# Mutating a minibinder against a phage tail assembly protein

Our target is a phage tail assembly protein, with this sequence: MGLAKELRARRKVEAREVNVPAWSDDDGPFKLYCRPITCYDLDRLQKKHPNFLSNTTIGAMVDLILMKALDESGDKIFAAADRIDLMGEETNVISDIANQMFAEIESVEALEGN

We start from this minibinder: SEEEEREFRRQLFYFHYNNAKMSAEELKAKIEQGSPKKTIRSHYETLLRLREFARKRYEALKEKGFLNEEIIRLYRSLVKEAERVLKAARRVLS

Every effect we discuss rests on a model's assessment of a predicted interface, so structures and outcomes alike are computed, not measured.

## Glu5Trp and Lys30Asn

We begin with two mutations in the binder's first helix, Glu5Trp and Lys30Asn, and the modelled interaction gets weaker. Glu5 only grazes the target's Ser107, whereas tryptophan rests against target Leu111 and Glu112. Lys30, however, forms a salt bridge with the target's Glu90, and the shorter, neutral asparagine finds no lasting partner. The lost bridge may outweigh the new packing, though we cannot separate the two mutations. The starting sequence remains our working design.

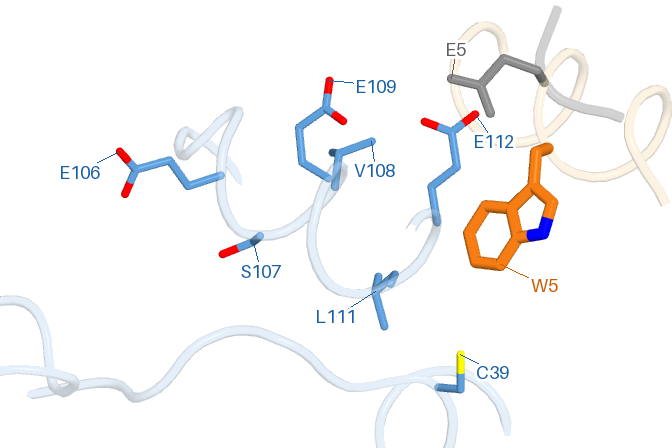
Glu5Trp near target Ser107, Leu111 and Glu112, with the old side chain in gray, the new one in orange and target residues in blue. Dashes in these pictures mark polar contacts in a single prediction; the text follows the consensus of the predictions, so the two can differ.

## Phe15Asn

With Phe15Asn, also in the first helix, predicted affinity falls sharply. Consider what this phenylalanine touches: Phe52, Leu53, Thr56, Met61, Ala98, Asn99 and Phe102 of the target. Its backbone also hydrogen bonds to that of Leu53. A small polar amide is presumably a poor substitute in this largely hydrophobic pocket, and the model can no longer place the binder reliably.

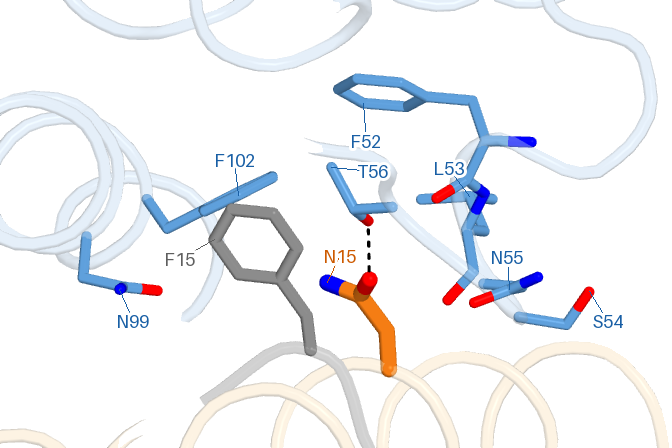
Phe15Asn among target Phe52, Leu53, Thr56 and Phe102.

## Ser23Lys

Further along that helix, Ser23Lys is computed to be strongly unfavorable. The serine hardly reaches the target's Asn92, while lysine lies against it and makes a hydrogen bond. The binder's Ser42 and Thr46 gain bonds to Asn92 too, and its Asn19 trades packing against target Ser95 for a bond to target Asn99. These contacts do not explain the result, so be wary of judging a design by its added hydrogen bonds.

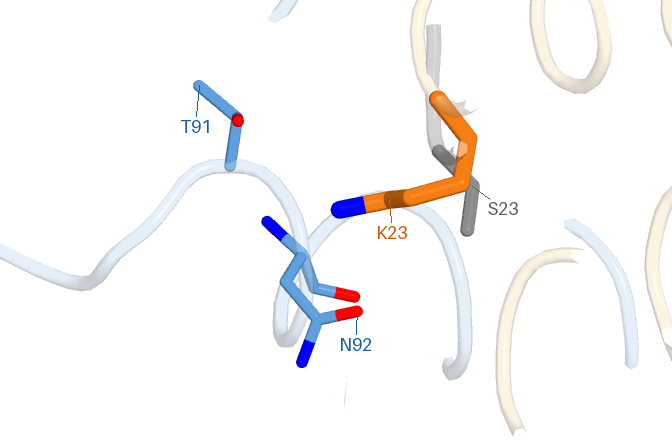
Ser23Lys beside target Thr91 and Asn92.

## Phe15Leu and Leu50Trp

Now we pair Phe15Leu with Leu50Trp in the second helix, and predicted binding is greatly reduced. In the working design, Phe15 fills its pocket and Leu50 leans on the target's Asn99. The new complex is too uncertain for us to read its contacts. Leucine may underfill the pocket, tryptophan may crowd the interface, or both.

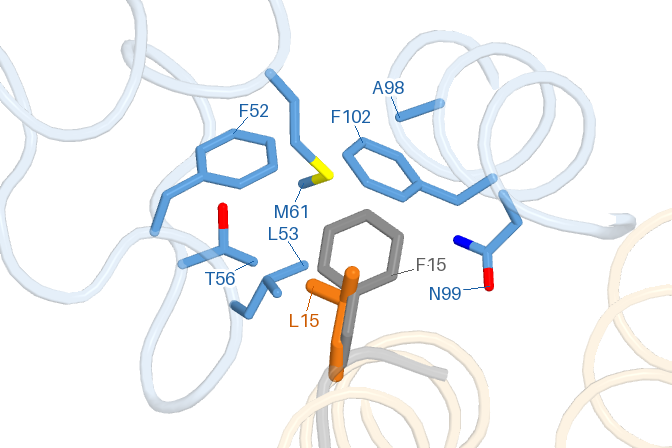
Phe15Leu, overlaid on the earlier design's pose, with target Phe52, Leu53, Met61 and Phe102.

## Glu5Leu and His43Glu

The design carrying Glu5Leu and His43Glu is expected to be a much weaker binder. Leu5 reaches the target's Glu112, and the binder's Arg9 leaves the backbone of target Glu106 to pair with Glu112 as well. In the second helix, His43 hydrogen bonds to the target's Glu90 and Asn92, but glutamate keeps only Asn92. Putting an acid near Glu90 is a plausible cost, although this pair does not isolate it.

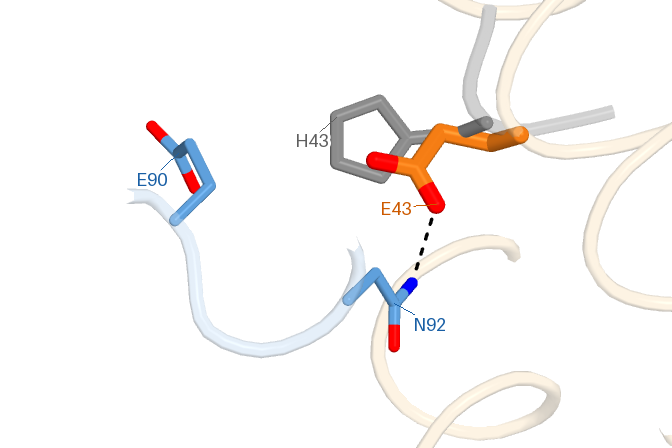
His43Glu facing target Glu90 and Asn92.

## Glu26Lys and Phe53Leu

When Glu26Lys comes with Phe53Leu, predicted affinity falls. Glu26, in the first helix, hydrogen bonds to the target's Thr91 and sits against Asn92; lysine merely brushes them. Phe53, in the second helix, spans target Asn99, Gln100 and Ala103, while the smaller leucine covers only Asn99. Each mutation gives something up, and either could be responsible.

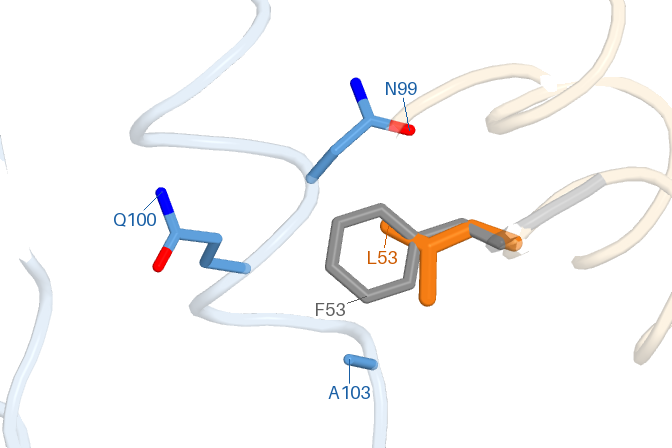
Phe53Leu opposite target Asn99, Gln100 and Ala103.

## Arg49Lys and Phe53Arg

Take Arg49Lys and Phe53Arg, both in the second helix, and the modelled interaction gets much weaker. Lysine preserves the salt bridge that Arg49 makes with the target's Asp96. Arg53 joins that bridge and still touches target Asn99 and Gln100, but loses Ala103. Meanwhile, the binder's Phe15 and Asn19 lose their packing against Asn99. An extra charge pair seems a poor exchange for that close fit, though the lysine may contribute to the loss.

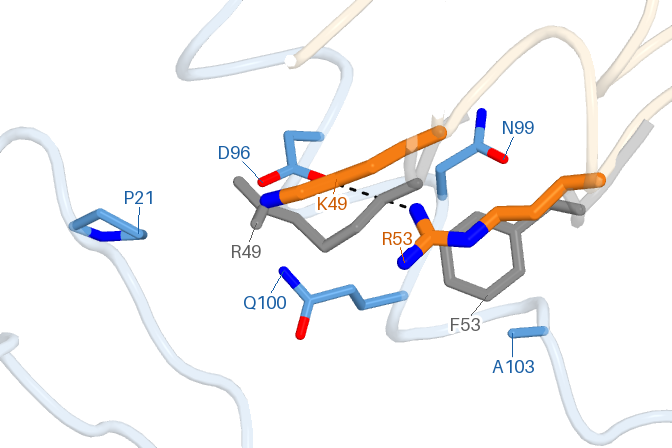
Phe53Arg and Arg49Lys with target Asp96, Asn99, Gln100 and Ala103.

## Glu5Leu and Arg57Lys

Glu5Leu returns, this time with Arg57Lys, and predicted binding is essentially unchanged. Leu5 now meets the target's Val108. In the second helix, Arg57 hydrogen bonds to the target backbone at Phe102 and Ile105, while lysine bonds at Ala103. Perhaps either positively charged donor suits this stretch of backbone, or perhaps the mutations offset each other. We carry neither forward.

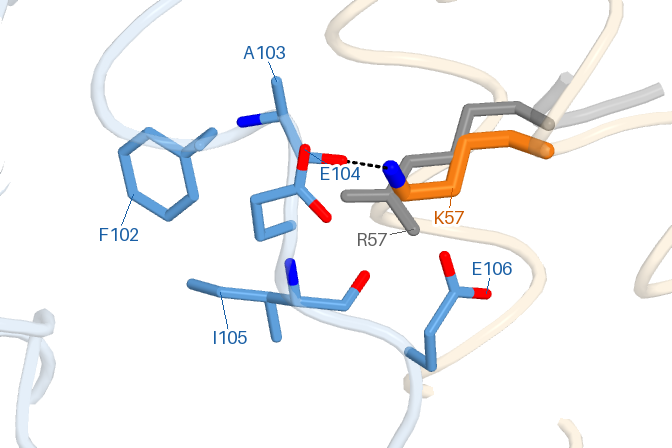
Arg57Lys alongside target Phe102, Ala103 and Ile105.

## Asn19His

Back in the first helix, Asn19His is computed to be unfavorable. Like asparagine, histidine touches the target's Met61 and Asn99 and hydrogen bonds to Ser95, and it also reaches Thr56. But one turn away, the binder's Phe15 loses its contact with Met61 and its backbone bond to target Leu53. The bulkier ring probably disturbs the way its neighbor sits in the pocket.

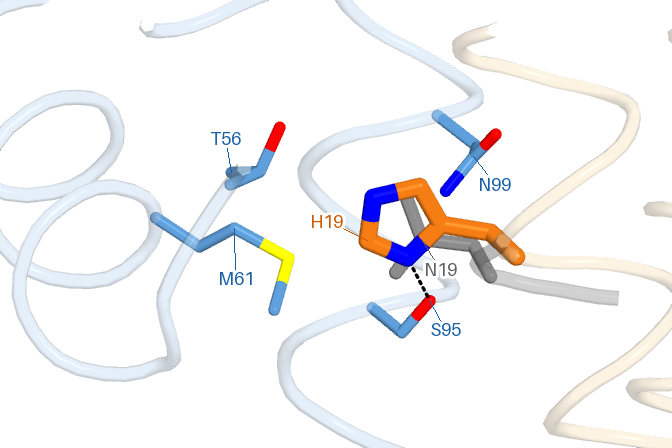
Asn19His amid target Thr56, Met61, Ser95 and Asn99.

## Arg90Glu

We move to the binder's third helix for Arg90Glu, and predicted affinity rises. Neither side chain makes a sustained contact with the target. Elsewhere, the binder's Thr46 gains a hydrogen bond to target Asn92, and its Leu12 loses touch with target Leu53. Those shifts offer no clear explanation; the charge reversal might act indirectly, through the binder's fold or overall charge. This becomes the working design.

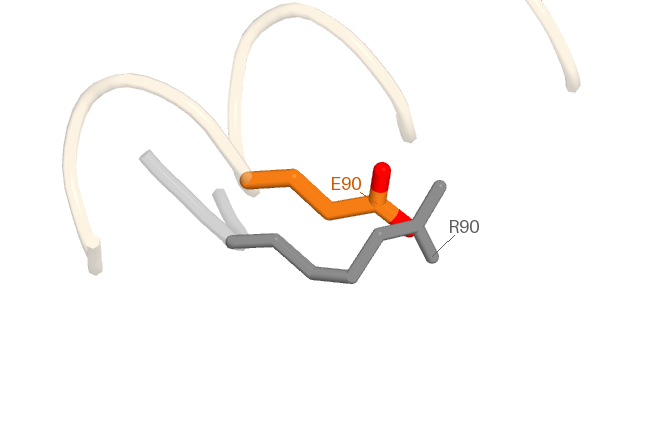
Arg90Glu on the binder, with no target residue near enough to draw.

## Ser23Gln and Ser42Val

On that background we add Ser23Gln and Ser42Val, and predicted binding is improved. Ser23 has no regular partner here, but glutamine hydrogen bonds to the target's Thr91 and Ser95 and to the backbone of Asn92, nestling against the latter two. Val42, in the second helix, only skims Asn92, as serine does, along with target Ala22.

An amide can both donate and accept hydrogen bonds, which suits this polar patch. That makes Gln23 the likelier contributor, but we have no design that separates the pair. Both join Arg90Glu in the working design.

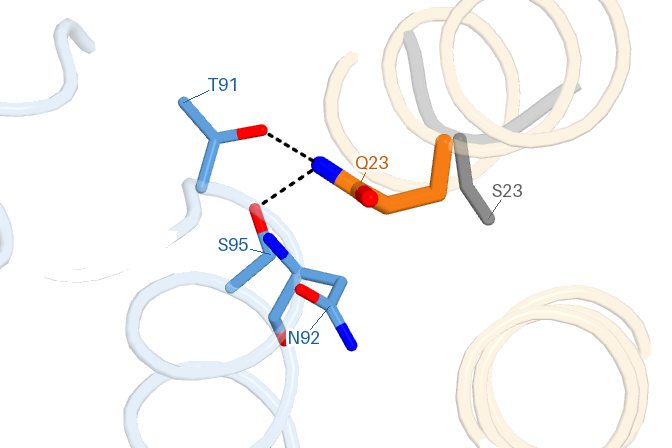
Ser23Gln with target Thr91, Asn92 and Ser95.

## Lys30Tyr and Leu50Val

Together, Lys30Tyr and Leu50Val make the modelled interaction far weaker. Tyrosine replaces the salt bridge to the target's Glu90 with a glancing contact. Valine still touches target Asn99, as leucine does, yet the binder's Phe15 and Asn19 both lose target Met61. The missing charge could be the cause, or the shorter side chain could change how the helices settle on the target.

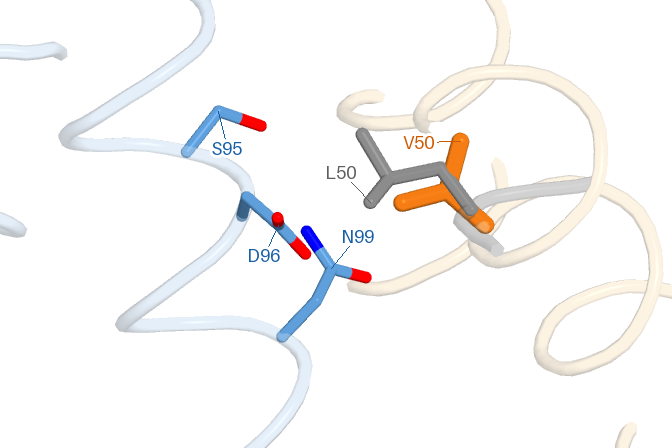
Leu50Val near target Ser95, Asp96 and Asn99.

## Phe53Ile

With Phe53Ile alone, the design is expected to be a weaker binder. Isoleucine keeps the target's Asn99 and Ala103 but misses Gln100, and the binder's Gln23 loses its hydrogen bonds to target Ser95 and the Asn92 backbone. Being hydrophobic is apparently not enough here. A broad, flat ring seems to cover this face of the target helix better than a branched side chain does.

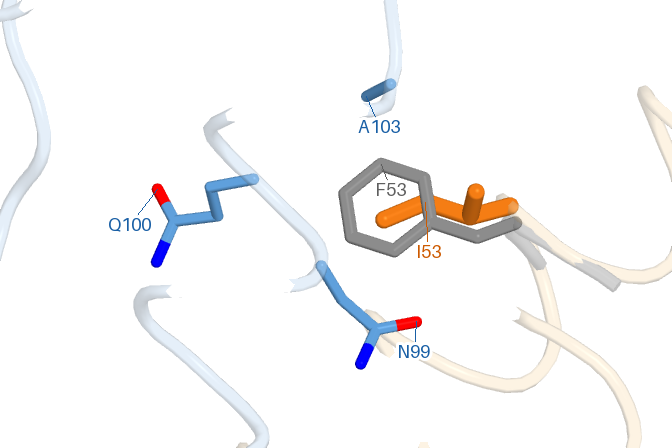
Phe53Ile across from target Asn99, Gln100 and Ala103.

## Glu26Ile

Next comes Glu26Ile, and predicted affinity falls steeply. In the working design, Glu26 lies close to the target's Glu90, so you might expect that removing a negative charge would help. But isoleucine makes only faint contact with target Thr91, and the binder's Gln23 loses its bond to Thr91 and its hold on target Asn92. Glutamate may matter because it helps keep that neighbor in position.

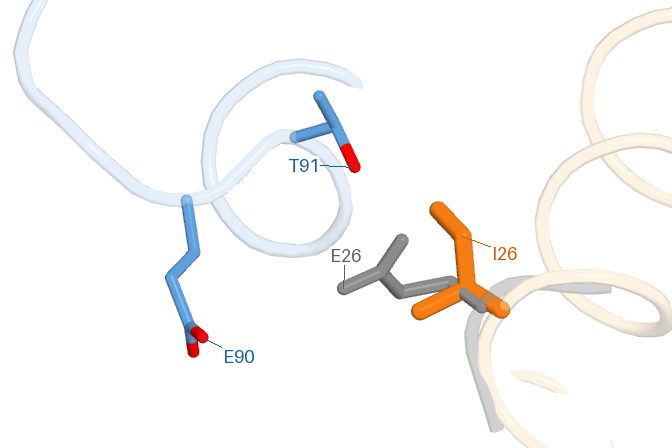
Glu26Ile next to target Glu90 and Thr91.

## Glu26Arg

At the same position, Glu26Arg reduces predicted binding. Arginine forms no salt bridge with the target's Glu90. It instead hydrogen bonds to target Thr91 and Ser95 and lies along Thr91 and Asn92, the very residues that the binder's Gln23 uses. Gln23 loses its bonds to Thr91 and Asn92, and binder Met22 parts from target Ile58. The new contacts appear to come at the expense of existing ones.

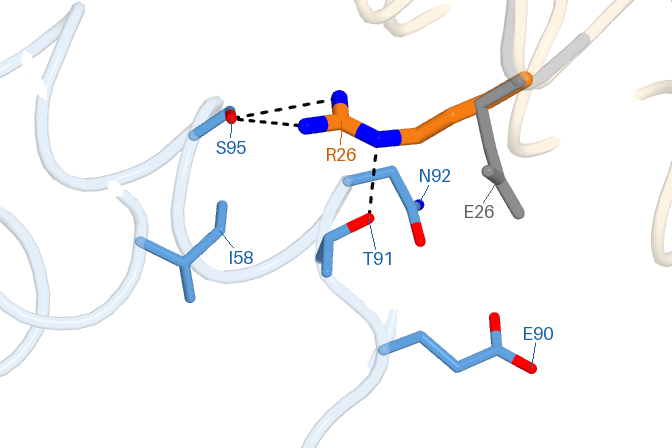
Glu26Arg with target Ile58, Glu90, Thr91, Asn92 and Ser95.

## Gln23Tyr

What about Gln23Tyr? It is computed to be highly unfavorable. Glutamine bonds to the target's Thr91, Asn92 and Ser95, whereas tyrosine leaves us without a trustworthy arrangement of the two proteins. Its large, rigid ring probably cannot fit where the amide does. Recalling the lysine at this position, we can infer that length and a hydrogen bonding group are not sufficient.

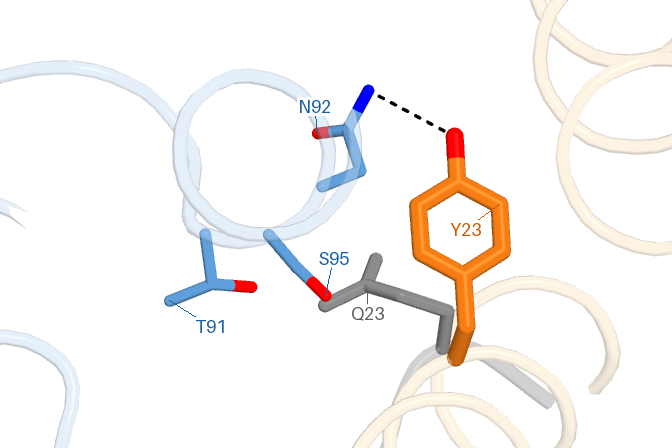
Gln23Tyr beside target Thr91, Asn92 and Ser95.

## Phe15Tyr

Phe15Tyr adds a single hydroxyl, and the modelled interaction becomes much weaker. The ring still meets the target's Phe52, Leu53, Thr56, Ala98 and Phe102, and the backbone bond to Leu53 survives. Tyrosine even gains a hydrogen bond to the backbone of Ala98, but target Met61 and Asn99 drop out of contact. That bond presumably fails to repay the cost of fitting a polar group into a snug, mostly nonpolar space.

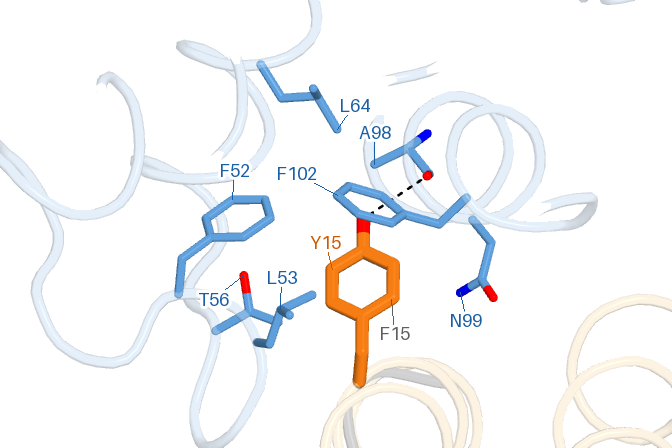
Phe15Tyr among target Phe52, Leu53, Ala98 and Phe102.

## His43Leu

For His43Leu, in the second helix, predicted binding is sharply reduced. Leucine stays against the target's Asn92 but cannot make histidine's hydrogen bond to it. The changes spread to the binder's first helix: Asn19 loses its bond to target Asn99, Met22 leaves target Ile58, and Glu26 replaces Gln23 in bonding to target Thr91. Since glutamate at position 43 keeps the Asn92 bond in a design that also fares badly, histidine's shape and lack of negative charge may matter as well.

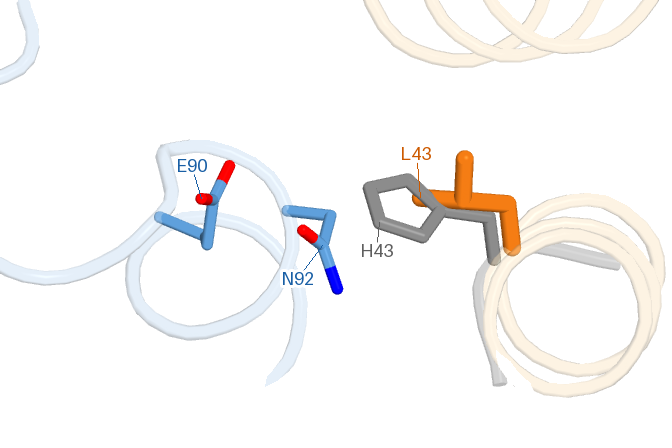
His43Leu facing target Glu90 and Asn92.

## Phe15Gly and Asn19Asp

Combining Phe15Gly with Asn19Asp gives what is expected to be a far weaker binder. The model finds no dependable placement for it, so we reason from the old contacts. Glycine removes the ring from the pocket and tends to destabilize a helix. Aspartate puts a charge beside the target's Met61 and lacks the amide that bonds to target Ser95 and Asn99. Either could be costly, and the working design stands.

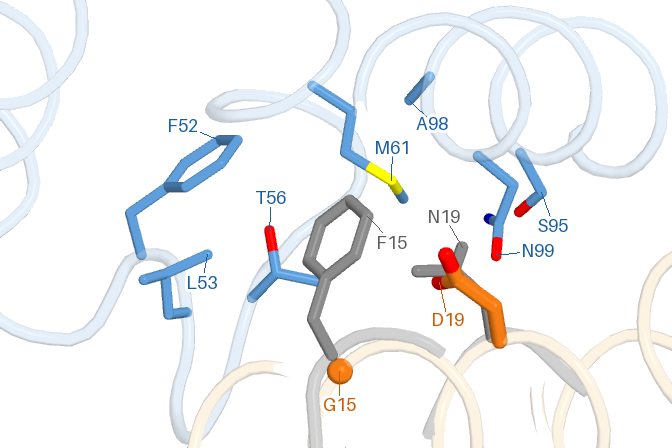
Phe15Gly and Asn19Asp, overlaid on the earlier design's pose, with target Phe52, Leu53, Met61, Ser95 and Asn99.

## The design with Ser23Gln, Ser42Val and Arg90Glu

Our best design overall carries Ser23Gln, Ser42Val and Arg90Glu. Its interface is modelled with confidence, and its predicted binding is greatly improved over the start.

Here is its sequence: SEEEEREFRRQLFYFHYNNAKMQAEELKAKIEQGSPKKTIRVHYETLLRLREFARKRYEALKEKGFLNEEIIRLYRSLVKEAERVLKAAERVLS

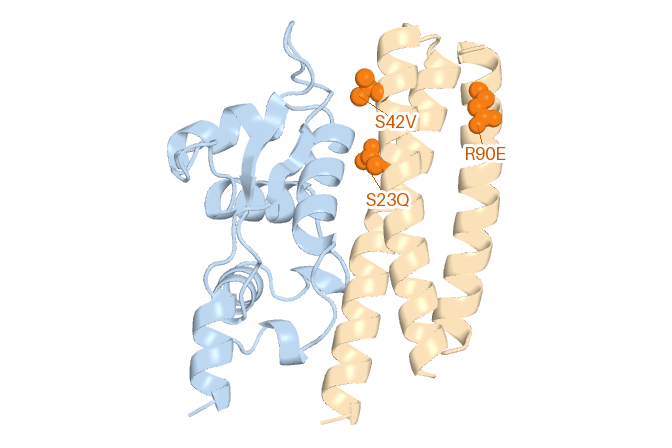
The whole final complex, with the target in pale blue, the binder in pale orange and the side chains changed by Ser23Gln, Ser42Val and Arg90Glu as orange spheres.

So what does this target want from a binder? The predictions favor phenylalanine at binder position 15, in the pocket lined by the target's Phe52, Leu53, Met61 and Phe102, with a compact asparagine beside it at 19. They also favor phenylalanine at 53, across target Asn99, Gln100 and Ala103.

Around the target's Thr91, Asn92 and Ser95, the preference is for well-fitted polar groups: glutamine at binder position 23 and histidine at 43, with glutamate at 26 apparently supporting the glutamine. The best design also keeps Lys30 and Arg49 opposite the target's Glu90 and Asp96, Leu50 against target Asn99, and Arg57 along the target backbone, though these positions, like Val42, are only ever changed in pairs. Away from the interface, glutamate is favored at binder position 90 for reasons that remain unclear.

The predictions argue against shrinking the binder's Phe15 or Phe53 or making them polar, against hydrophobic replacements at 26 and 43, and against lysine or tyrosine at 23. They also disfavor larger side chains at 19 and 26 that gain contacts of their own while a neighbor loses its grip on the target.